Researcher: The site on this target, cell division protein ZapA from Nitrososphaerota, is a largely helical surface where aromatic and aliphatic side chains lie among acidic and hydroxyl groups. How does a minibinder cover the greasy parts while accommodating the polar ones?

The target sequence is: MIKEKIKVNNRSYDISLNEQTQMYAMKLRRLYQQSYSDMDSFDEVSSEISSTISNLLKHAASPEVREDDMDGVIQQILKMYEKSVKK

The starting binder is: SSEDQEEIKEKIIILANKLRFILEKGIKISLLSILKMAETILKLIKQLGPPIRKKFKEEFREVFALVHKAIDKFMRKVNGEEDADDEEEEN

In silico complex, binder last:
Amino acid sequence: MIKEKIKVNNRSYDISLNEQTQMYAMKLRRLYQQSYSDMDSFDEVSSEISSTISNLLKHAASPEVREDDMDGVIQQILKMYEKSVKK
Amino acid sequence: SSEDQEEIKEKIIILANKLRFILEKGIKISLLSILKMAETILKLIKQLGPPIRKKFKEEFREVFALVHKAIDKFMRKVNGEEDADDEEEEN
């Protein structure tokens, strides 16, 4: 389990990555790459991205992430995930 | 129905031009919002049948290139391909 406190737009969020939330982070990274590569299936990929983001933020971030902070929080979570799996 | 098809075409044009404006002006919205707009445009285009679908994909290719650029920029910050100073490019 990885735990960090992050700050986005002067708001603090507690981030916890267990096995479940790490799987959501891995899936999200793959989906961003897939949406980049396959425009014809993009609408299906976008639906999965939306669901994966909702699950990731709900289980990994506290308090509830404001819409304005979503990109920053997601990027920090993906960075945390990338550092944890590099080894 | 030809009336339904024209309504769909009009919606595509409106949404694609709105997305182009947002991306060109650098209006601050989440990547998720950008992707949902792009998804909506593509779903509407799919309702038009293959020959018309091809025409609209060609006509709006530049808009989707801007979406691609936004995804790439989002992921570069995650990958650390540029320093933290990269946020200042938006200034």

Modeller: It meets the site with its second and third helices. All structures and binding effects here are model predictions, and experiments might show something different. Each trial is compared with the template, the best design so far.

Researcher: What does p.Leu31Ile/p.Ile71Leu/p.Phe74Tyr do? Binder Leu31, in helix 2, rests on target Tyr32 and hydrogen-bonds through its backbone to target Asp71. In helix 3, Ile71 grazes target Tyr32, Ser35 and Tyr36, while Phe74 lies against target Tyr32, Asp71, Ile74 and Gln75.

Modeller: The modelled interaction gets weaker. Leu71 settles against both target tyrosines, but Ile31 leaves Tyr32, and Tyr74 loses target Ile74 while hydrogen-bonding to the Asp71 backbone. Lost nonpolar contact may be the cost, though no single mutation can be blamed.

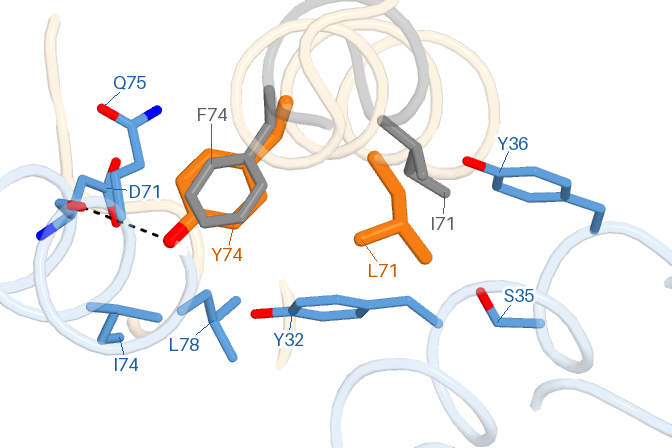
Binder p.Phe74Tyr and p.Ile71Leu near target Tyr32, Tyr36, Asp71 and Gln75, with old side chains gray, new ones orange and target residues blue. Here and below, any dashes link polar atoms that lie close in one sampled model; the text counts only contacts that most of the models share.

Researcher: Binder Asn79, in helix 3, hydrogen-bonds to target Arg29. What about p.Asn79Ile?

Modeller: It is predicted to be neutral. Ile79 makes no lasting target contact, and binder Ser30 gains a hydrogen bond to target Glu67. The bond to Arg29 seems dispensable.

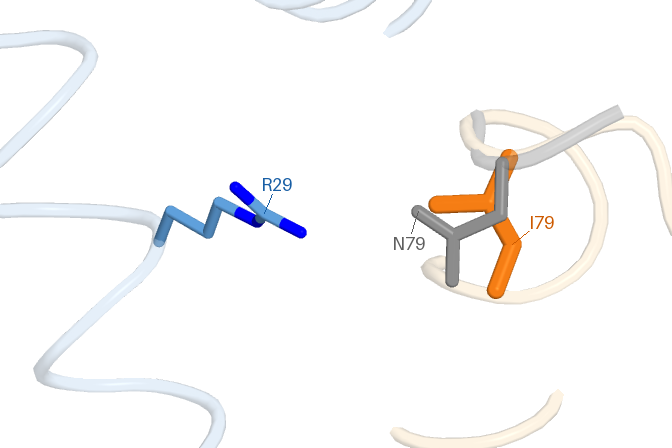
Binder p.Asn79Ile beside target Arg29.

Researcher: And p.Asn79Gln, a longer amide in place of that Arg29 partner?

Modeller: This is predicted to be tolerated. Gln79 only brushes target Gln33, again suggesting that the Arg29 bond adds little. Asn79 stays.

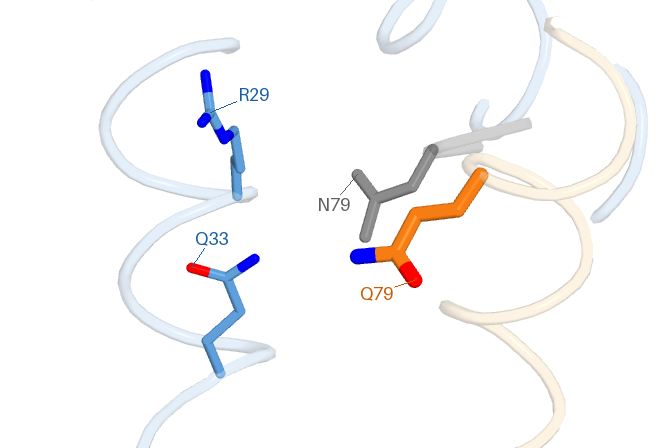
Binder p.Asn79Gln with target Arg29 and Gln33.

Researcher: What does p.Leu31Ala do, trimming the side chain that rests on target Tyr32?

Modeller: It is predicted to diminish binding. The backbone bond to target Asp71 survives, but a methyl group no longer reaches Tyr32, so leucine's cover of that ring probably matters.

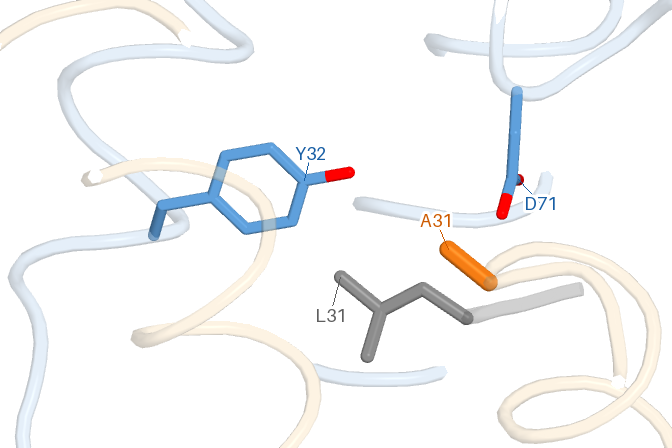
Binder p.Leu31Ala with target Tyr32 and Asp71.

Researcher: Binder Lys46, in helix 2, forms a salt bridge with target Asp43. How does p.Lys46Tyr fare?

Modeller: The modelled interaction is about as strong as before. Tyr46 hydrogen-bonds to target Asp40, perhaps replacing one polar link with another of similar worth. The template keeps lysine.

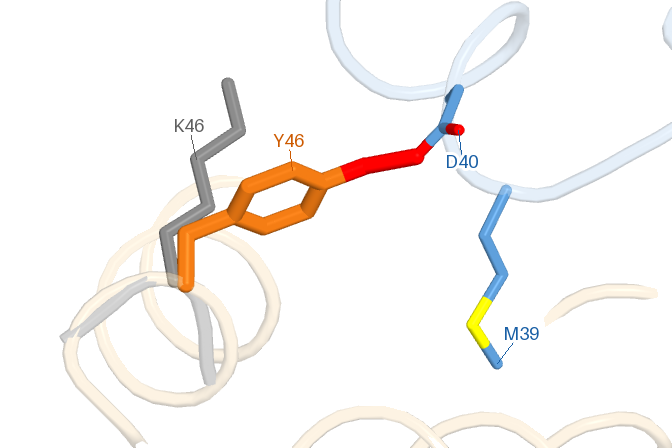
Binder p.Lys46Tyr near target Met39 and Asp40, with the old binder overlaid on the new pose.

Researcher: Consider p.Leu31Ser/p.Ile71Met/p.Asp72Arg. Binder Leu31 covers target Tyr32, Ile71 skims that region, and Asp72 in helix 3 grazes target Tyr36.

Modeller: The set is predicted to be neutral and is not kept. Ser31 adds a hydrogen bond to target Asp71, Met71 leans on Tyr32, and Arg72 makes only glancing contacts. These gains may offset the missing leucine, but their effects cannot be separated.

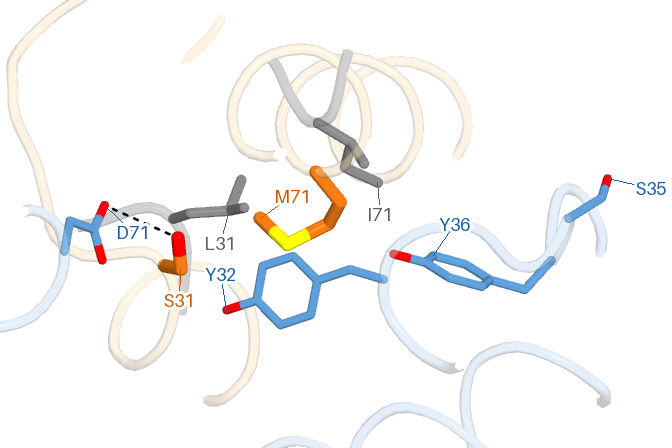
Binder p.Leu31Ser and p.Ile71Met with target Tyr32, Ser35, Tyr36 and Asp71.

Researcher: Binder Ala38, in helix 2, touches target Phe42. What comes of p.Ala38Leu?

Modeller: The modelled interface is essentially unchanged in quality. Leu38 meets the same ring, so extra bulk alone seems insufficient.

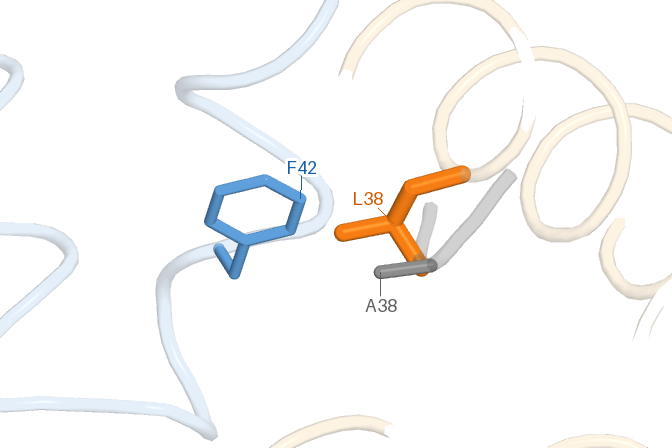
Binder p.Ala38Leu against target Phe42.

Researcher: And p.Ala38Met, at that same contact with target Phe42?

Modeller: It is predicted to boost binding, and Met38 enters the template. It too lies on Phe42, while binder Ile71 now rests on target Tyr36. A flexible, unbranched chain may fit the ring better than leucine does, though the contacts alone do not explain the difference.

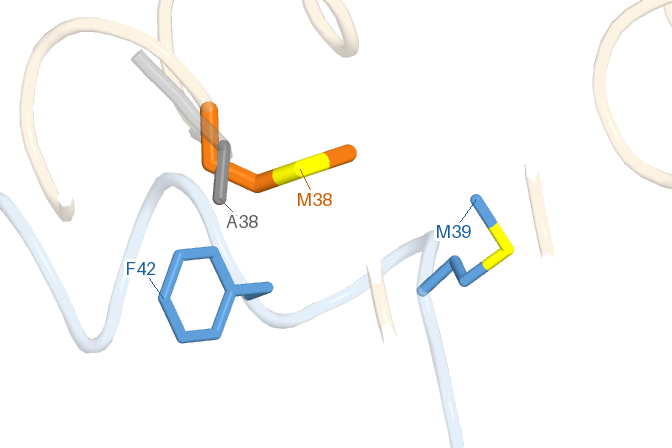
Binder p.Ala38Met with target Met39 and Phe42.

Researcher: Binder Leu35, in helix 2, sits against target Phe42 and Ile49, with a backbone hydrogen bond to Ser46. What about p.Leu35Phe?

Modeller: It is predicted to be tolerated, and the template stands. Phe35 spans target Tyr32, Phe42, Ser46 and Ile49, but binder Glu39 trades target Asp43 and Ser46 for Ser47. The wider contact and this rearrangement may cancel out.

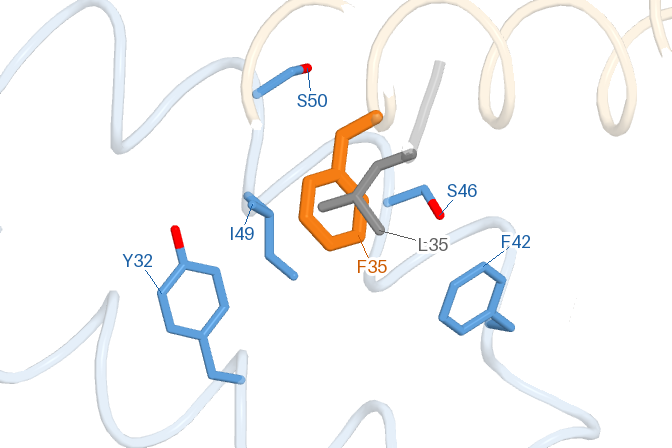
Binder p.Leu35Phe among target Tyr32, Phe42, Ser46 and Ile49.

Researcher: Binder Lys36, also in helix 2, only skims target Ser46 and Ser50. What does p.Lys36Glu do?

Modeller: The prediction is that it is deleterious. Glu36 grazes Ser50, binder Glu39 loses its hydrogen bond to Ser46, and binder Glu39 and Lys43 both leave target Asp43. Reversing a charge near an acidic surface could contribute.

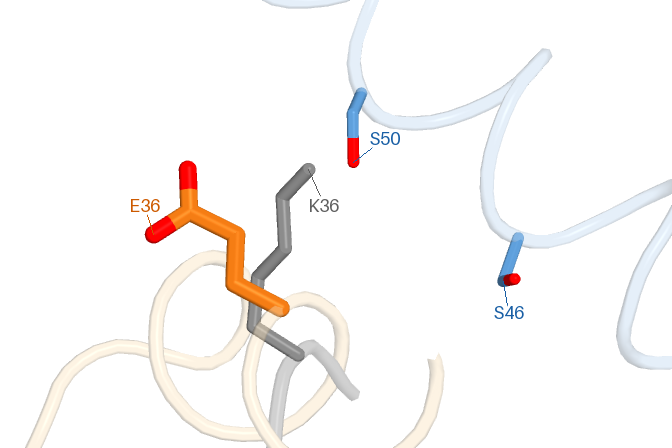
Binder p.Lys36Glu near target Ser46 and Ser50.

Researcher: Binder Glu39, in helix 2, lies against target Asp43 and Ser46 and hydrogen-bonds to the serine. How about p.Glu39Asp?

Modeller: The modelled interface deteriorates. Asp39 keeps Ser46 but leaves Asp43. Binder Phe64 also loses target Phe42, and binder Lys46 loses a hydrogen bond to the target Asp40 backbone. The shorter chain may hold its charge awkwardly close to the interface.

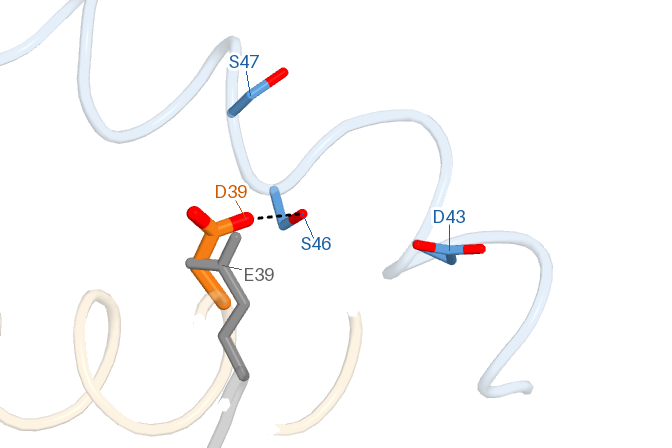
Binder p.Glu39Asp with target Asp43, Ser46 and Ser47.

Researcher: Binder Lys28, in a loop, has just a glancing contact with target Asn9. What follows from p.Lys28His?

Modeller: The modelled interaction gets weaker. His28 has no stable partner, and binder Glu39 and Lys43 lose contact with target Asp43. Losing positive charge may matter, but the local contacts do not explain the result.

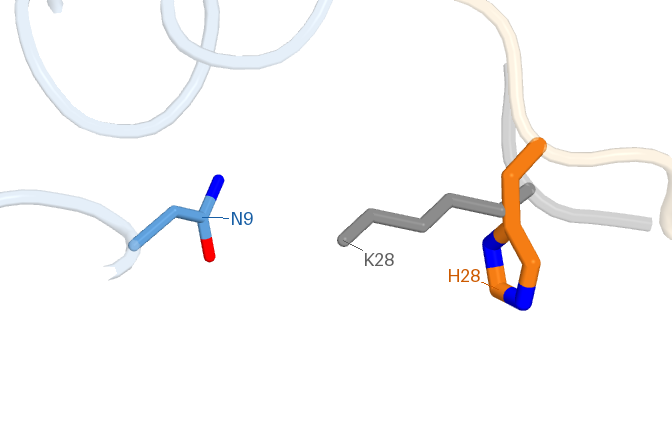
Binder p.Lys28His near target Asn9.

Researcher: What about p.Lys36Tyr, replacing the lysine that skims target Ser46 and Ser50?

Modeller: It is predicted to be damaging. Tyr36 of the binder finds no lasting contact, and the same neighbouring links disappear as with glutamate. Since both replacements do worse, lysine's charge may help from a distance.

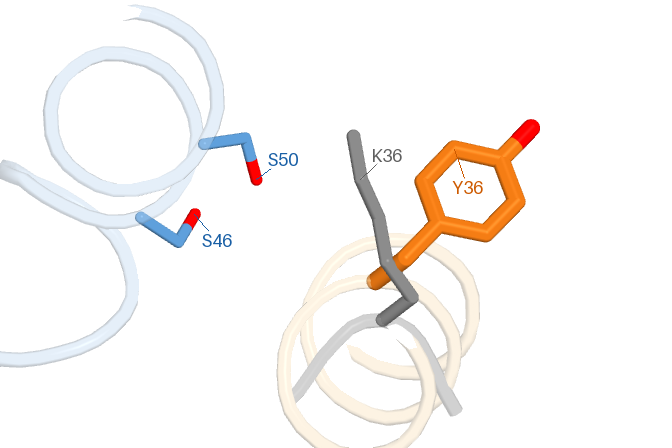
Binder p.Lys36Tyr near target Ser46 and Ser50.

Researcher: And p.Glu39Ala, removing the carboxylate that lies by target Asp43 and hydrogen-bonds to Ser46?

Modeller: The modelled interaction gets much stronger, and Ala39 joins the template. It nestles against target Phe42 and Asp43, while binder Val67 gains Phe42 and binder Phe64 gains target Asp38. Removing an acid from beside another acid probably relieves repulsion and lets the helices settle, outweighing the lost hydrogen bond. Aspartate, still charged, would offer no such relief.

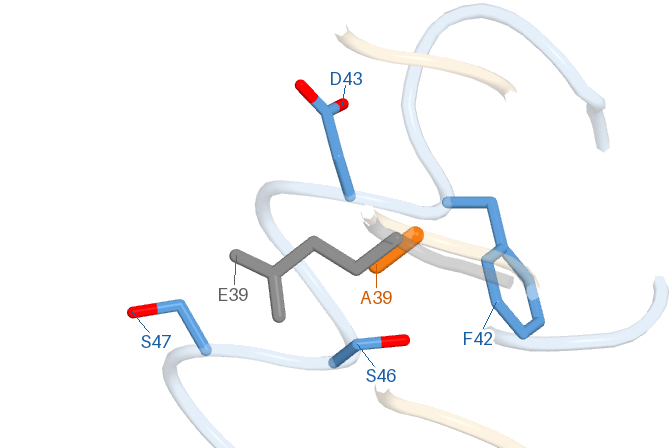
Binder p.Glu39Ala with target Phe42, Asp43, Ser46 and Ser47.

Researcher: Take p.Phe64Arg/p.Ile71Leu/p.Asp72His, all in helix 3. Binder Phe64 covers target Asp38, Met39 and Phe42, Ile71 touches target Tyr36, and Asp72 now hydrogen-bonds to that tyrosine.

Modeller: Together they are predicted to diminish binding. Arg64 forms a salt bridge with target Asp43, Leu71 meets target Tyr32 and Ile49, and His72 hydrogen-bonds to Tyr32. However, the pose shifts, taking binder Leu31 off Tyr32 and binder Leu35 and Ala39 off Phe42. The new polar links apparently cannot repay that lost packing, whichever mutation causes it.

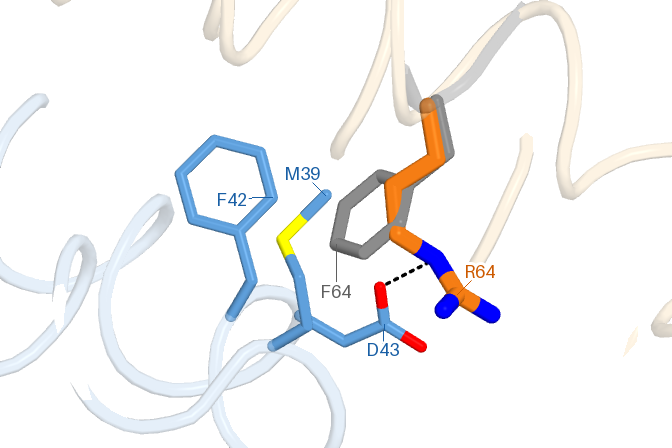
Binder p.Phe64Arg with target Met39, Phe42 and Asp43, the old binder overlaid on the new pose.

Researcher: What of p.Leu31Asn/p.Ala39His/p.Phe64Thr? Binder Leu31 rests on target Tyr32, Ala39 on Phe42 and Asp43, and Phe64 on Asp38, Met39 and Phe42.

Modeller: The modelled interface deteriorates sharply. Asn31 hydrogen-bonds to Tyr32, His39 hydrogen-bonds to target Ser46, and Thr64 scarcely reaches Met39. Neither His39 nor Thr64 touches Phe42. Exchanging nonpolar cover for polar groups is the likely cost, although each mutation's share is unknown.

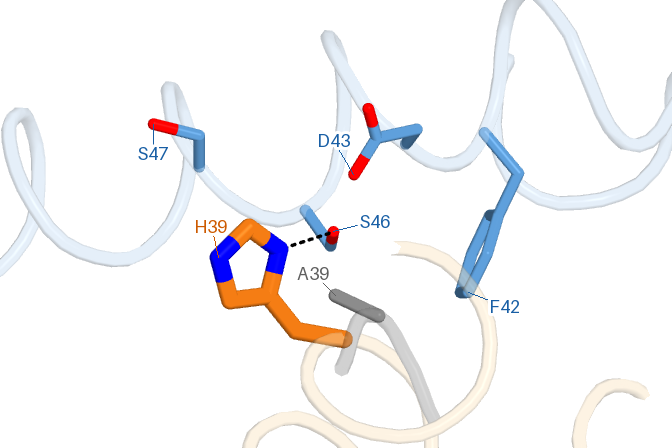
Binder p.Ala39His with target Phe42, Asp43, Ser46 and Ser47.

Researcher: How does p.Leu35Phe/p.Phe60Leu/p.Ile71Leu fare? Binder Leu35 touches target Phe42 and Ile49, Phe60 in helix 3 grazes target Met39, and Ile71 touches target Tyr36.

Modeller: The combination is predicted to be beneficial and becomes the template. Phe35 adds target Ser35 to its partners, Leu71 spans target Tyr32 and Tyr36, and Leu60 still just grazes Met39. Broader nonpolar cover may explain it, despite Ala39 leaving Phe42. No mutation earns sole credit: Phe35 alone is neutral in an earlier template, and Leu71 also appears in weaker combinations.

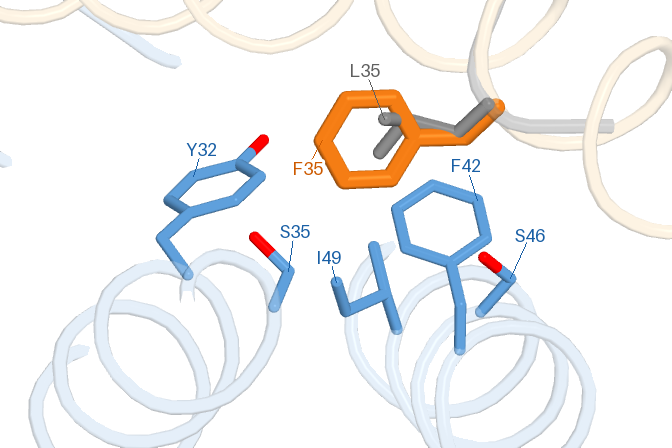
Binder p.Leu35Phe among target Tyr32, Ser35, Phe42, Ser46 and Ile49.

Researcher: Binder Arg61, in helix 3, lies against target Met39. What does p.Arg61Met do?

Modeller: It is predicted to be neutral, so arginine stays. Met61 only brushes Met39, while binder Phe35 gains target Ser46. The contact at position 61 seems to count for little.

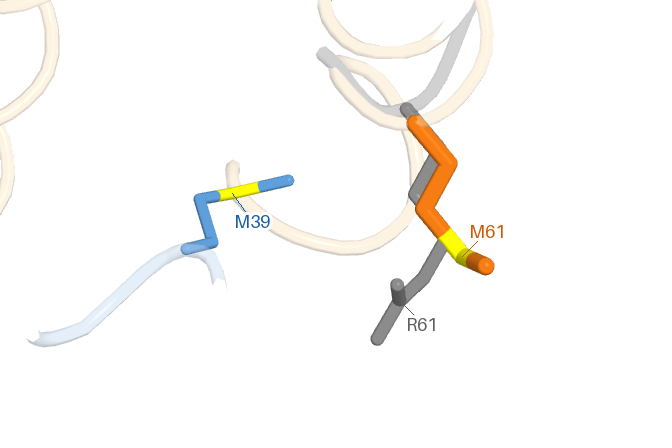
Binder p.Arg61Met beside target Met39.

Researcher: Which design comes out best overall?

Modeller: The one carrying p.Leu35Phe/p.Ala38Met/p.Glu39Ala/p.Phe60Leu/p.Ile71Leu. Its interface is confidently modelled, and it is predicted to bind far better than the starting design.

Its sequence is: SSEDQEEIKEKIIILANKLRFILEKGIKISLLSIFKMMATILKLIKQLGPPIRKKFKEELREVFALVHKALDKFMRKVNGEEDADDEEEEN

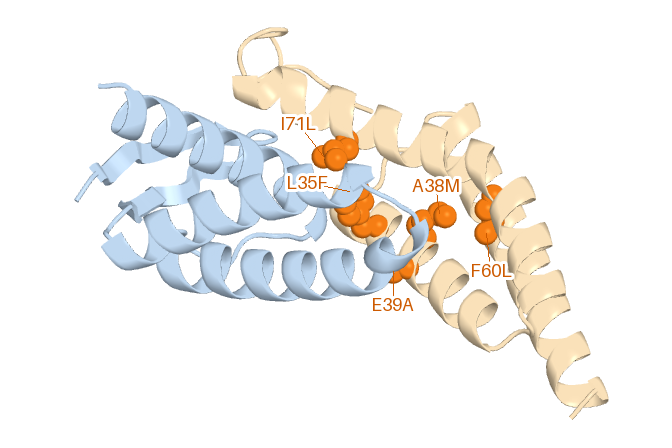
The final complex, with the target pale blue, the binder pale orange and side chains that differ from the start as orange spheres.

Researcher: What does this target want from a binder?

Modeller: The predictions favor nonpolar cover of its aromatic residues. Target Phe42 is surrounded by binder Phe35, Met38, Leu42, Phe64 and Val67, with methionine preferred over alanine or leucine at 38. Target Tyr32 takes binder Leu31, Leu71 and Phe74, while target Tyr36 takes Leu71 and a hydrogen bond from Asp72.

Near target Asp43, they favor a small, uncharged residue at binder position 39. They also favor keeping binder Lys28 and Lys36, although these hardly touch the target. Binder positions 46, 61 and 79 appear more forgiving.

They weigh against acids at binder positions 36 and 39, against trimming Leu31 without compensation, and against combinations that give up packing on the target's aromatic rings in return for hydrogen bonds or salt bridges.